# Side-chain replacements in a nanobody against UPF0102 protein E6H00_06215

Target, UPF0102 protein E6H00_06215 from the Terrabacteria group: MPPGPARGAVGRHTSGHPASEGAPARRQRLGRLGEEAAVAVLRSRGYRILERNVRLRRGEVDVIAEEHGNLVFVEVKARRSEVYGTPAEAVGPRKQRALAALAAAYCSRRGLGERACRFDVVEVRLDRGGRPIRVDVLRDAFRP

Starting nanobody: EVQLVESGGGLVQAGGSLRLSCVASGITFSDSATAWYRQPPGNERDWVATILVDLTYYADSVKGRFTVSRDNAKNTLYLQMNSLEPEDTATYYCWDHENNIWGQGTLVTVSS

Predicted structure:
Amino acid sequence: MPPGPARGAVGRHTSGHPASEGAPARRQRLGRLGEEAAVAVLRSRGYRILERNVRLRRGEVDVIAEEHGNLVFVEVKARRSEVYGTPAEAVGPRKQRALAALAAAYCSRRGLGERACRFDVVEVRLDRGGRPIRVDVLRDAFRP
Amino acid sequence: EVQLVESGGGLVQAGGSLRLSCVASGITFSDSATAWYRQPPGNERDWVATILVDLTYYADSVKGRFTVSRDNAKNTLYLQMNSLEPEDTATYYCWDHENNIWGQGTLVTVSS
Repeated sequence: MPPGPARGAVGRHTSGHPASEGAPARRQRLGRLGEEAAVAVLRSRGYRILERNVRLRRGEVDVIAEEHGNLVFVEVKARRSEVYGTPAEAVGPRKQRALAALAAAYCSRRGLGERACRFDVVEVRLDRGGRPIRVDVLRDAFRP
Repeated sequence: EVQLVESGGGLVQAGGSLRLSCVASGITFSDSATAWYRQPPGNERDWVATILVDLTYYADSVKGRFTVSRDNAKNTLYLQMNSLEPEDTATYYCWDHENNIWGQGTLVTVSS
């Protein structure tokens, strides 16, 4: 096997950026590249993207899509590649309730039935330079 | 068995072009990134380009000159290298993130 890439060799730290990104106190927001990667993978799996970055009084959701007649609310989470092998971080109860409330409001405005709604999680793995290197789609990740 | 095999390297004059290929077997390029890296003689391996689905990213040193692409029907990753410079001399490696595997590399030598 040839030697693997030094993960730190890509995107060398020439600009004085702190090594820590998305410190625990404030996780780095999913960047444009990560969001684009999530959308690209969802489309490749047959999702039809309806809306992005939806903010309502009750919360926000990264993507609203349709898959095989289901209205799908998608939360996109980014994580560093060094955390591979760790199970995808679960969406906490507070966020689940916020997403459920957002979904109910969205469906009410459009006259859609609640049983047509599904909640997916997309995990985007990023390299040290913030570039997407893997996207995992967890369908039906929770039911509030 | 998962395997990546690079080809297309060789000797080329500065200003010239080459197209590298990386054929995969045992895997299907899909939702994970595949990438090109290069290792100049006596130096560490540097990232060159990445493709994820239809999204592409490039190192600043090659942006505008190199193009990464993928042919799903042939299960092959390509690197089109134009306007080659002597500094592009390196062994070029294909890498698949999903399986964390590397090819054996293909040598590119750019003469002045």

The site combined the target helix spanning E36 to R45 with the target loop and strand from R131 to D136. Numbering is sequential along each chain, not by an antibody scheme, and residues are the binder's unless assigned to the target. All structures and outcomes were predicted by computer, and no binding was measured.

## Trial 1: T50→I

T50, in CDR2, grazed target P132. Under T50→I, the interface was predicted to weaken, so the starting design stayed. No reliable pose emerged, leaving it uncertain whether added bulk or the lost hydroxyl was responsible.

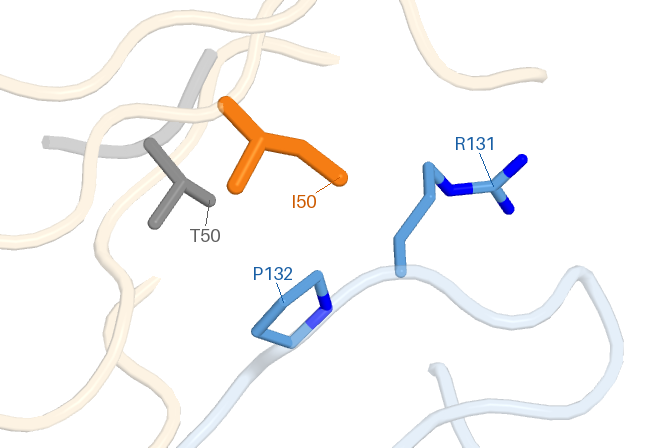
T50→I near target R131 and P132, with the old side chain gray, the new one orange and target residues blue. Dashes in these pictures mark polar contacts in a single prediction; only those that persist from model to model count as bonds in the text.

## Trial 2: E98→D

E98, in CDR3, brushed target R134. Predicted affinity after E98→D stood below that of the starting design, and the replacement was dropped. The pose was uncertain. Aspartate retained the negative charge on a shorter arm, perhaps placing it less favorably.

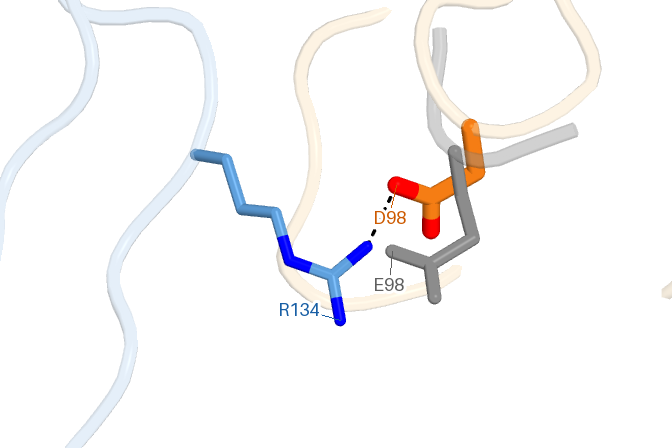
E98→D beside target R134.

## Trial 3: W95→S

W95, at the base of CDR3, had no steady target contact. The computation for W95→S gave much tighter binding, making this the best design so far.

Serine made no steady contact either, but the pose shifted. L52 gained packing against target V41, while L55, Y57 and H97 lost packing against target E36, L33 and R134, respectively. Removing the large ring may have helped indirectly by letting the nanobody settle differently.

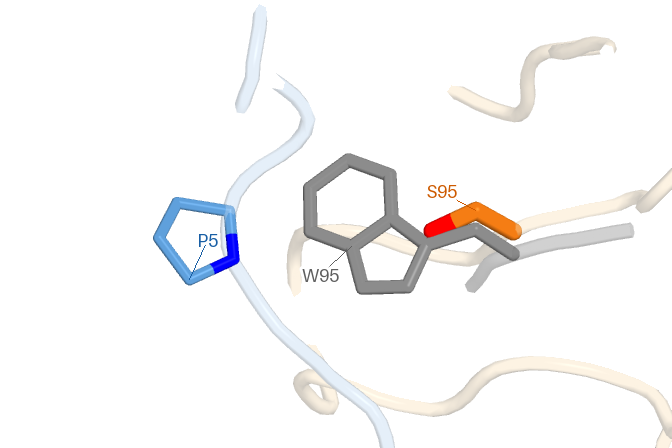
W95→S with target P5.

## Trial 4: D31→Q

D31, in CDR1, formed a salt bridge with target R45. Under D31→Q, the modelled interface became weaker, and aspartate stayed. In a shifted pose, glutamine hydrogen-bonded to that arginine, but a neutral amide probably could not match the attraction of opposite charges.

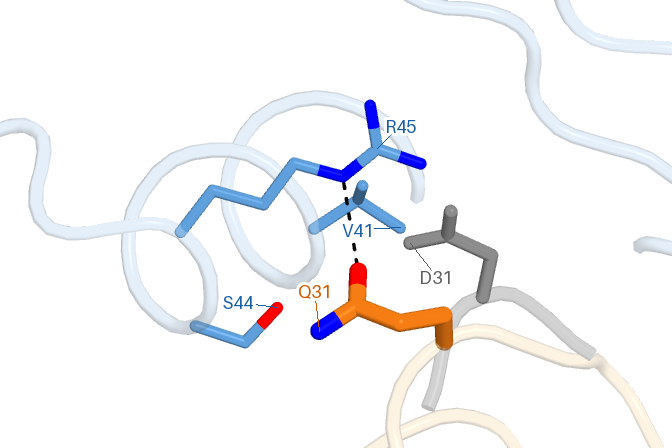
D31→Q near target V41, S44 and R45.

## Trial 5: L55→I

L55, in CDR2, packed against A40 of the target helix. Predicted affinity after L55→I fell far below that of the best design so far, so leucine remained. The variant could not be placed with confidence. Isoleucine is similarly hydrophobic but branches closer to the backbone, suggesting that shape mattered.

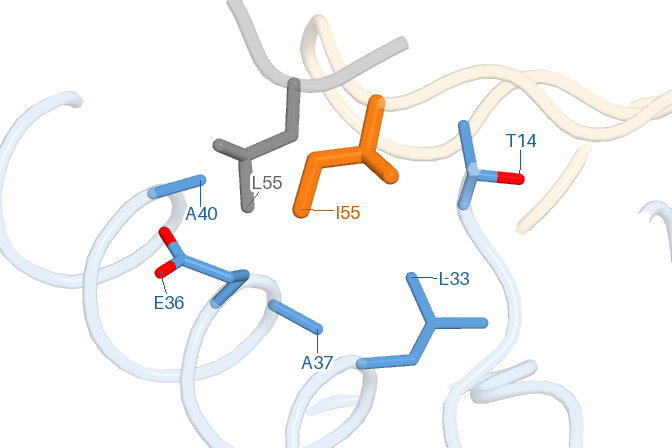
L55→I near target E36, A37 and A40.

## Trial 6: E98→Q

E98 now lightly touched target I133 and R134. Binding was computed to be tighter with E98→Q, which joined W95→S in the best design so far.

The pose shifted, and glutamine hydrogen-bonded to target D136. Its amide can donate a hydrogen bond to that carboxylate, whereas glutamate, like the aspartate tried earlier, would probably be repelled.

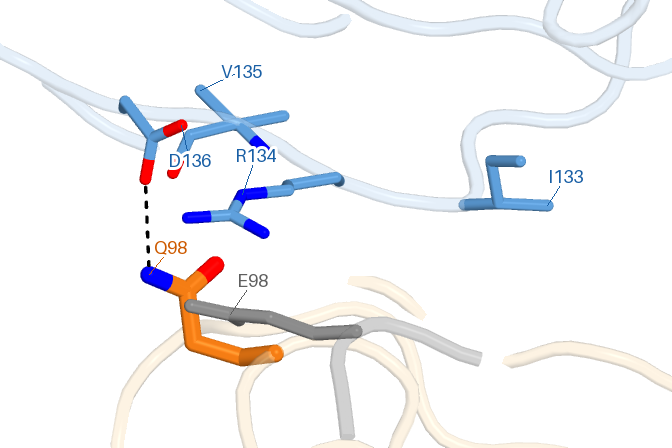
E98→Q beside target I133, R134, V135 and D136.

## Trial 7: T56→V

T56, in CDR2, hydrogen-bonded to target R12. Under T56→V, the predicted interface became neither clearly stronger nor weaker, and threonine was retained. Valine, similar in shape but lacking the hydroxyl, made no steady contact in a shifted pose. The hydrogen bond apparently contributed little.

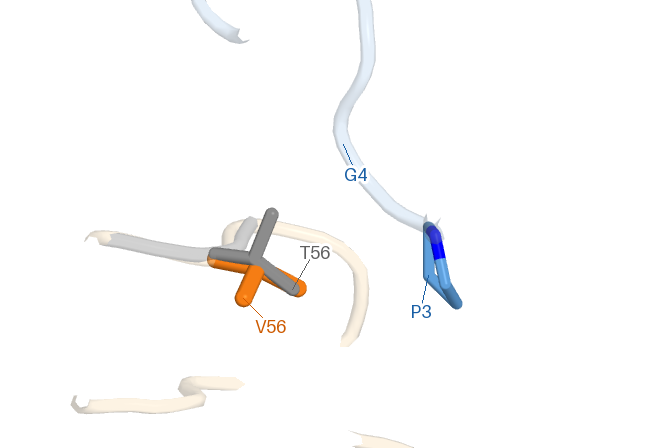
T56→V with target P3 and G4, the old binder laid onto the new pose.

## Trial 8: D31→T

D31 by now had a hydrogen bond to target S44 as well as its salt bridge to target R45. Expected affinity after D31→T stood below that of the best design so far, which was kept. The pose moved, and threonine held neither partner. A short, neutral hydroxyl seemed a poor substitute for the carboxylate.

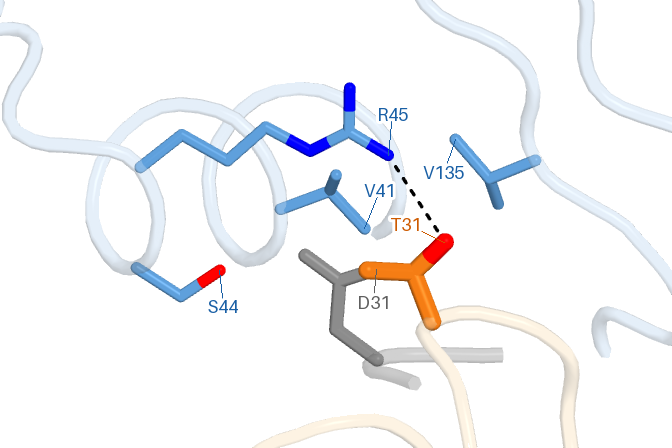
D31→T among target V41, S44, R45 and V135.

## Trial 9: Y57→F

Y57, in CDR2, lay against target H13, R131 and P132. The computation for Y57→F gave much weaker binding, and tyrosine stayed.

In the shifted pose, phenylalanine still packed on target R131 and P132 but no longer on H13. The hydroxyl apparently mattered, although it had no identified hydrogen bond, and the contacts did not explain so large a loss.

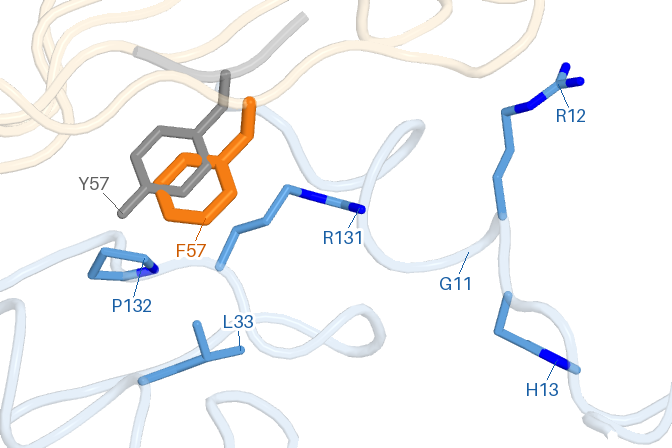
Y57→F near target H13, R131 and P132.

## Trial 10: D31→L

D31 engaged target S44 and R45 through its polar contacts. Under D31→L, the interface was predicted to weaken, so the replacement was discarded. The pose shifted, and leucine merely packed against target R45. Every neutral residue tried here had lost ground, pointing to the negative charge as the useful feature.

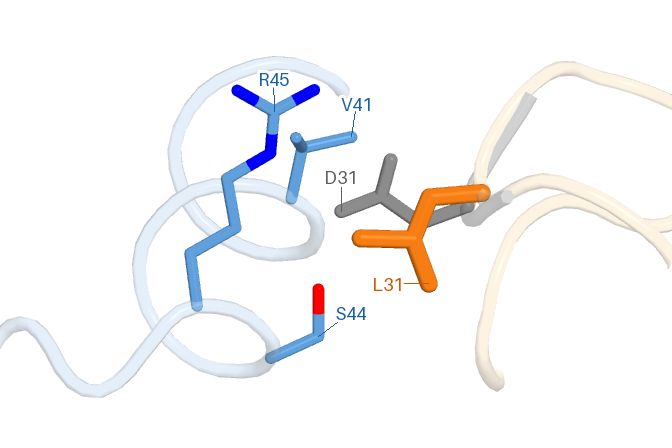
D31→L near target V41, S44 and R45.

## Trial 11: Y58→F

Y58, in CDR2, rested against target R12. Modelled affinity after Y58→F stood about level with that of the best design so far, which remained unchanged. The pose shifted and phenylalanine had no steady contact. As at position 56, contact with target R12 seemed dispensable.

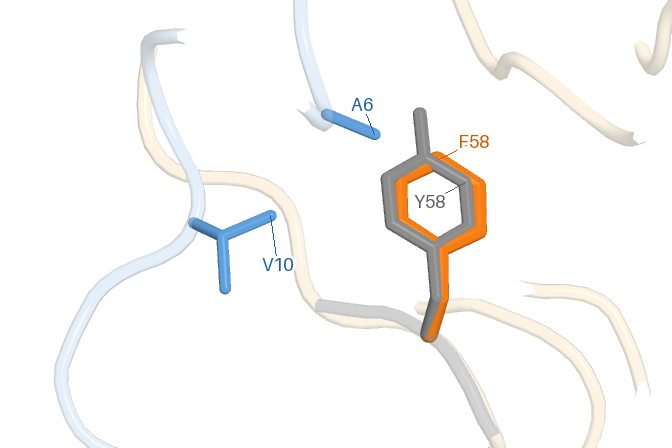
Y58→F with target A6 and V10, the old binder laid onto the new pose.

## Trial 12: L55→N

L55 still sat against target A40. Binding was computed to be far weaker with L55→N, and it was not adopted. No dependable pose was found. Asparagine branches at the same point as leucine, but its polar amide probably suited the alanine's methyl group poorly.

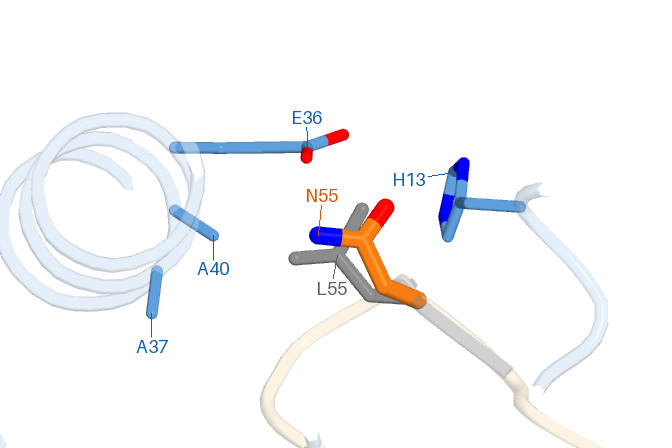
L55→N near target E36, A37 and A40, the variant laid onto the earlier design's pose.

## Trial 13: Q98→W

Q98 hydrogen-bonded to target D136. Under Q98→W, the modelled interface became weaker, and glutamine stayed. Tryptophan packed against target R125, I133 and R134 in a shifted pose, without the bond to D136. Broader packing apparently did not make up for a well-placed amide.

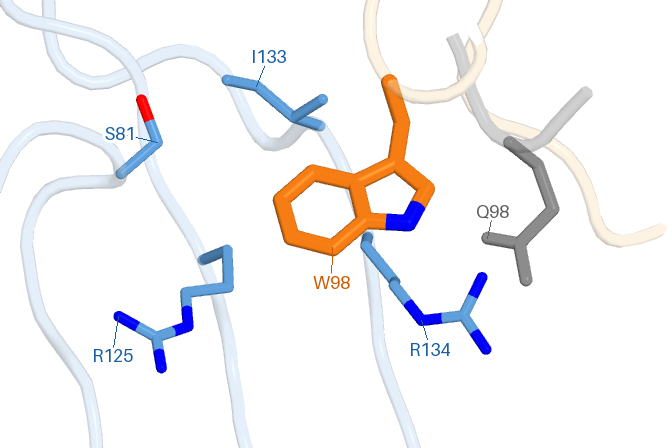
Q98→W near target R125, I133 and R134, the old binder laid onto the new pose.

## Trial 14: L52→Q

L52, in CDR2, spanned target A37 and V41 in the helix and P132 in the loop. Predicted affinity after L52→Q stood far below that of the best design so far, so leucine was kept.

The nanobody took a different pose, with glutamine against target L138 and hydrogen-bonded to the backbone of target R139. The original nonpolar patch probably offered the amide nothing to repay its removal from water.

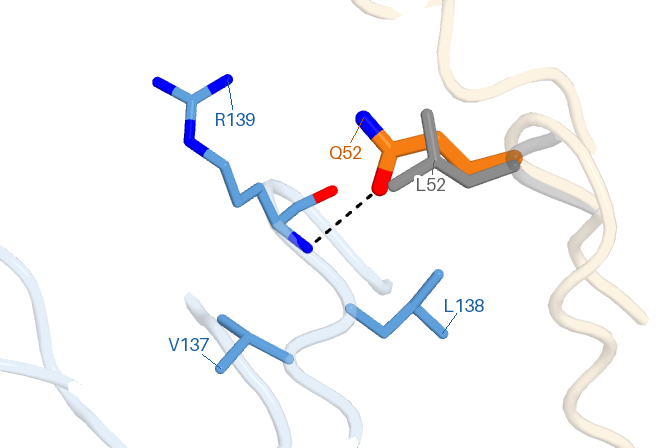
L52→Q near target V137, L138 and R139, the old binder laid onto the new pose.

## Trial 15: Y57→H

Y57 packed against target H13, R131 and P132. The computation for Y57→H gave much weaker binding, and tyrosine again remained. The pose was unresolved. With neither histidine nor phenylalanine sufficing, the position seemed to need tyrosine's full ring and hydroxyl together.

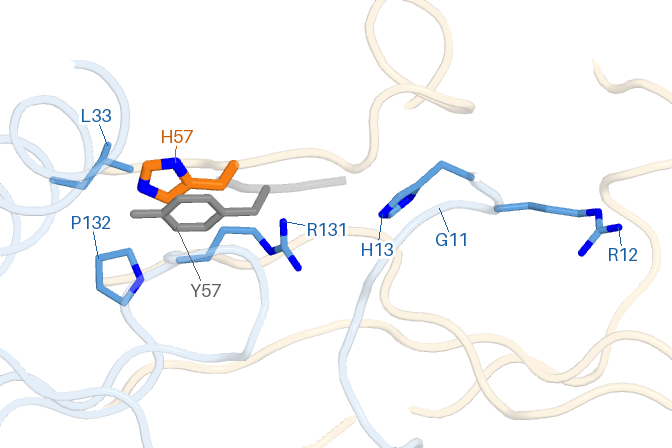
Y57→H near target H13, R131 and P132.

## Trial 16: A33→V

A33, in CDR1, packed against target I133. Under A33→V, the interface was predicted to strengthen, and the replacement was carried into the best design so far. With a shift in pose, valine reached target P132 and R134 as well as I133. Its extra methyl groups probably filled space along the strand that alanine had left open.

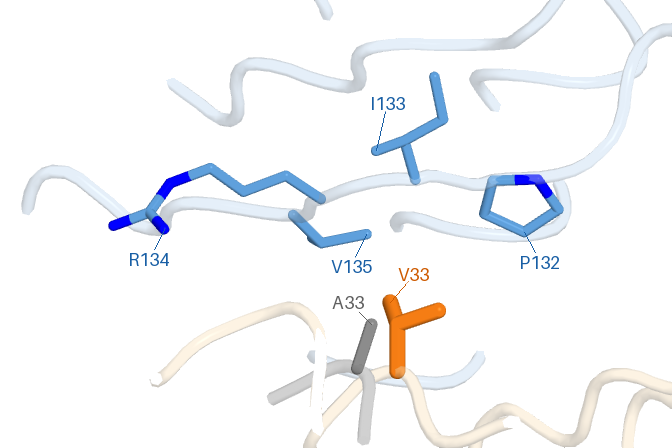
A33→V beside target P132, I133, R134 and V135.

## Trial 17: L55→T

L55 had kept its contact with target A40. Expected affinity after L55→T stood below that of the best design so far, and leucine stayed.

The pose shifted, threonine made no steady contact, and D31 lost its hydrogen bond to target S44. Threonine was probably too short and polar to replace leucine, though the contacts did not explain why it cost less than isoleucine or asparagine had.

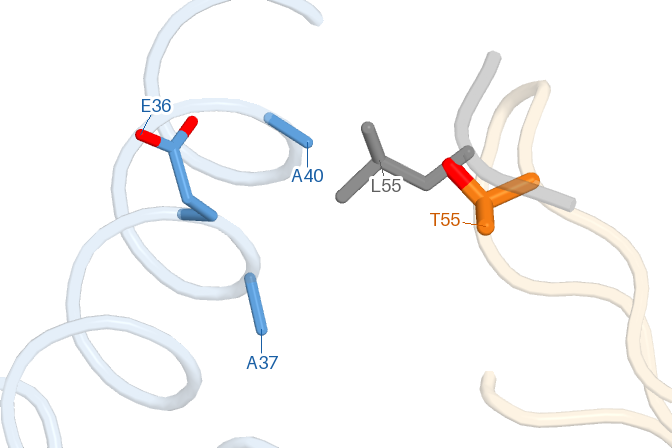
L55→T near target E36, A37 and A40.

## The final design and what the target wants

The best design overall carried A33→V + W95→S + E98→Q. It had a confidently modelled interface and was predicted to bind far better than the start.

Final sequence: EVQLVESGGGLVQAGGSLRLSCVASGITFSDSVTAWYRQPPGNERDWVATILVDLTYYADSVKGRFTVSRDNAKNTLYLQMNSLEPEDTATYYCSDHQNNIWGQGTLVTVSS

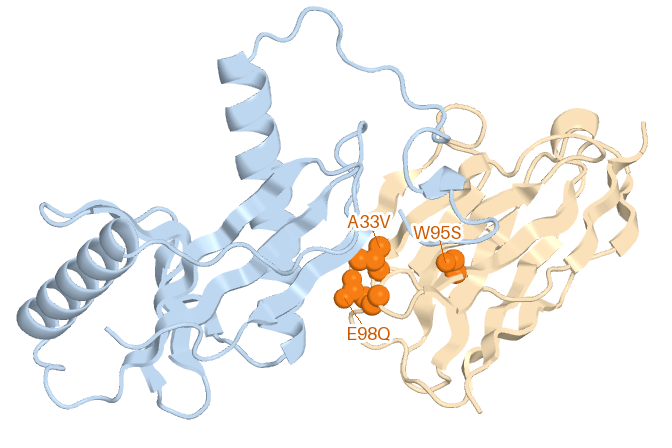
The final complex, with the target pale blue, the binder pale orange and side chains that differ from the start as orange spheres.

Against the target helix, the predictions favored hydrophobic side chains: L52 bridging target A37, V41 and P132, and L55 on target A40. V53, which was never varied, covered target A40, V41 and S44. Beside this patch, they favored the negative charge of D31, paired with target R45 and hydrogen-bonded to target S44.

Along the target loop and strand, they favored tyrosine at 57 against target R131 and P132, and valine at 33 against target P132 to R134. Position 98 did best with a neutral amide. In the final model, Q98 hydrogen-bonded to target R134 and the backbone of target V135, rather than to D136. The untested H97 bonded to the backbone of target I133, and framework W47, also untested, packed on target R131. Position 95 did better with small serine than with tryptophan, despite making no steady contact.

The predictions argued against neutral residues at 31, polar residues at 52 or 55, isoleucine at 50 or 55, phenylalanine or histidine at 57, and acids or tryptophan at 98. Positions 56 and 58 each tolerated the loss of a hydroxyl.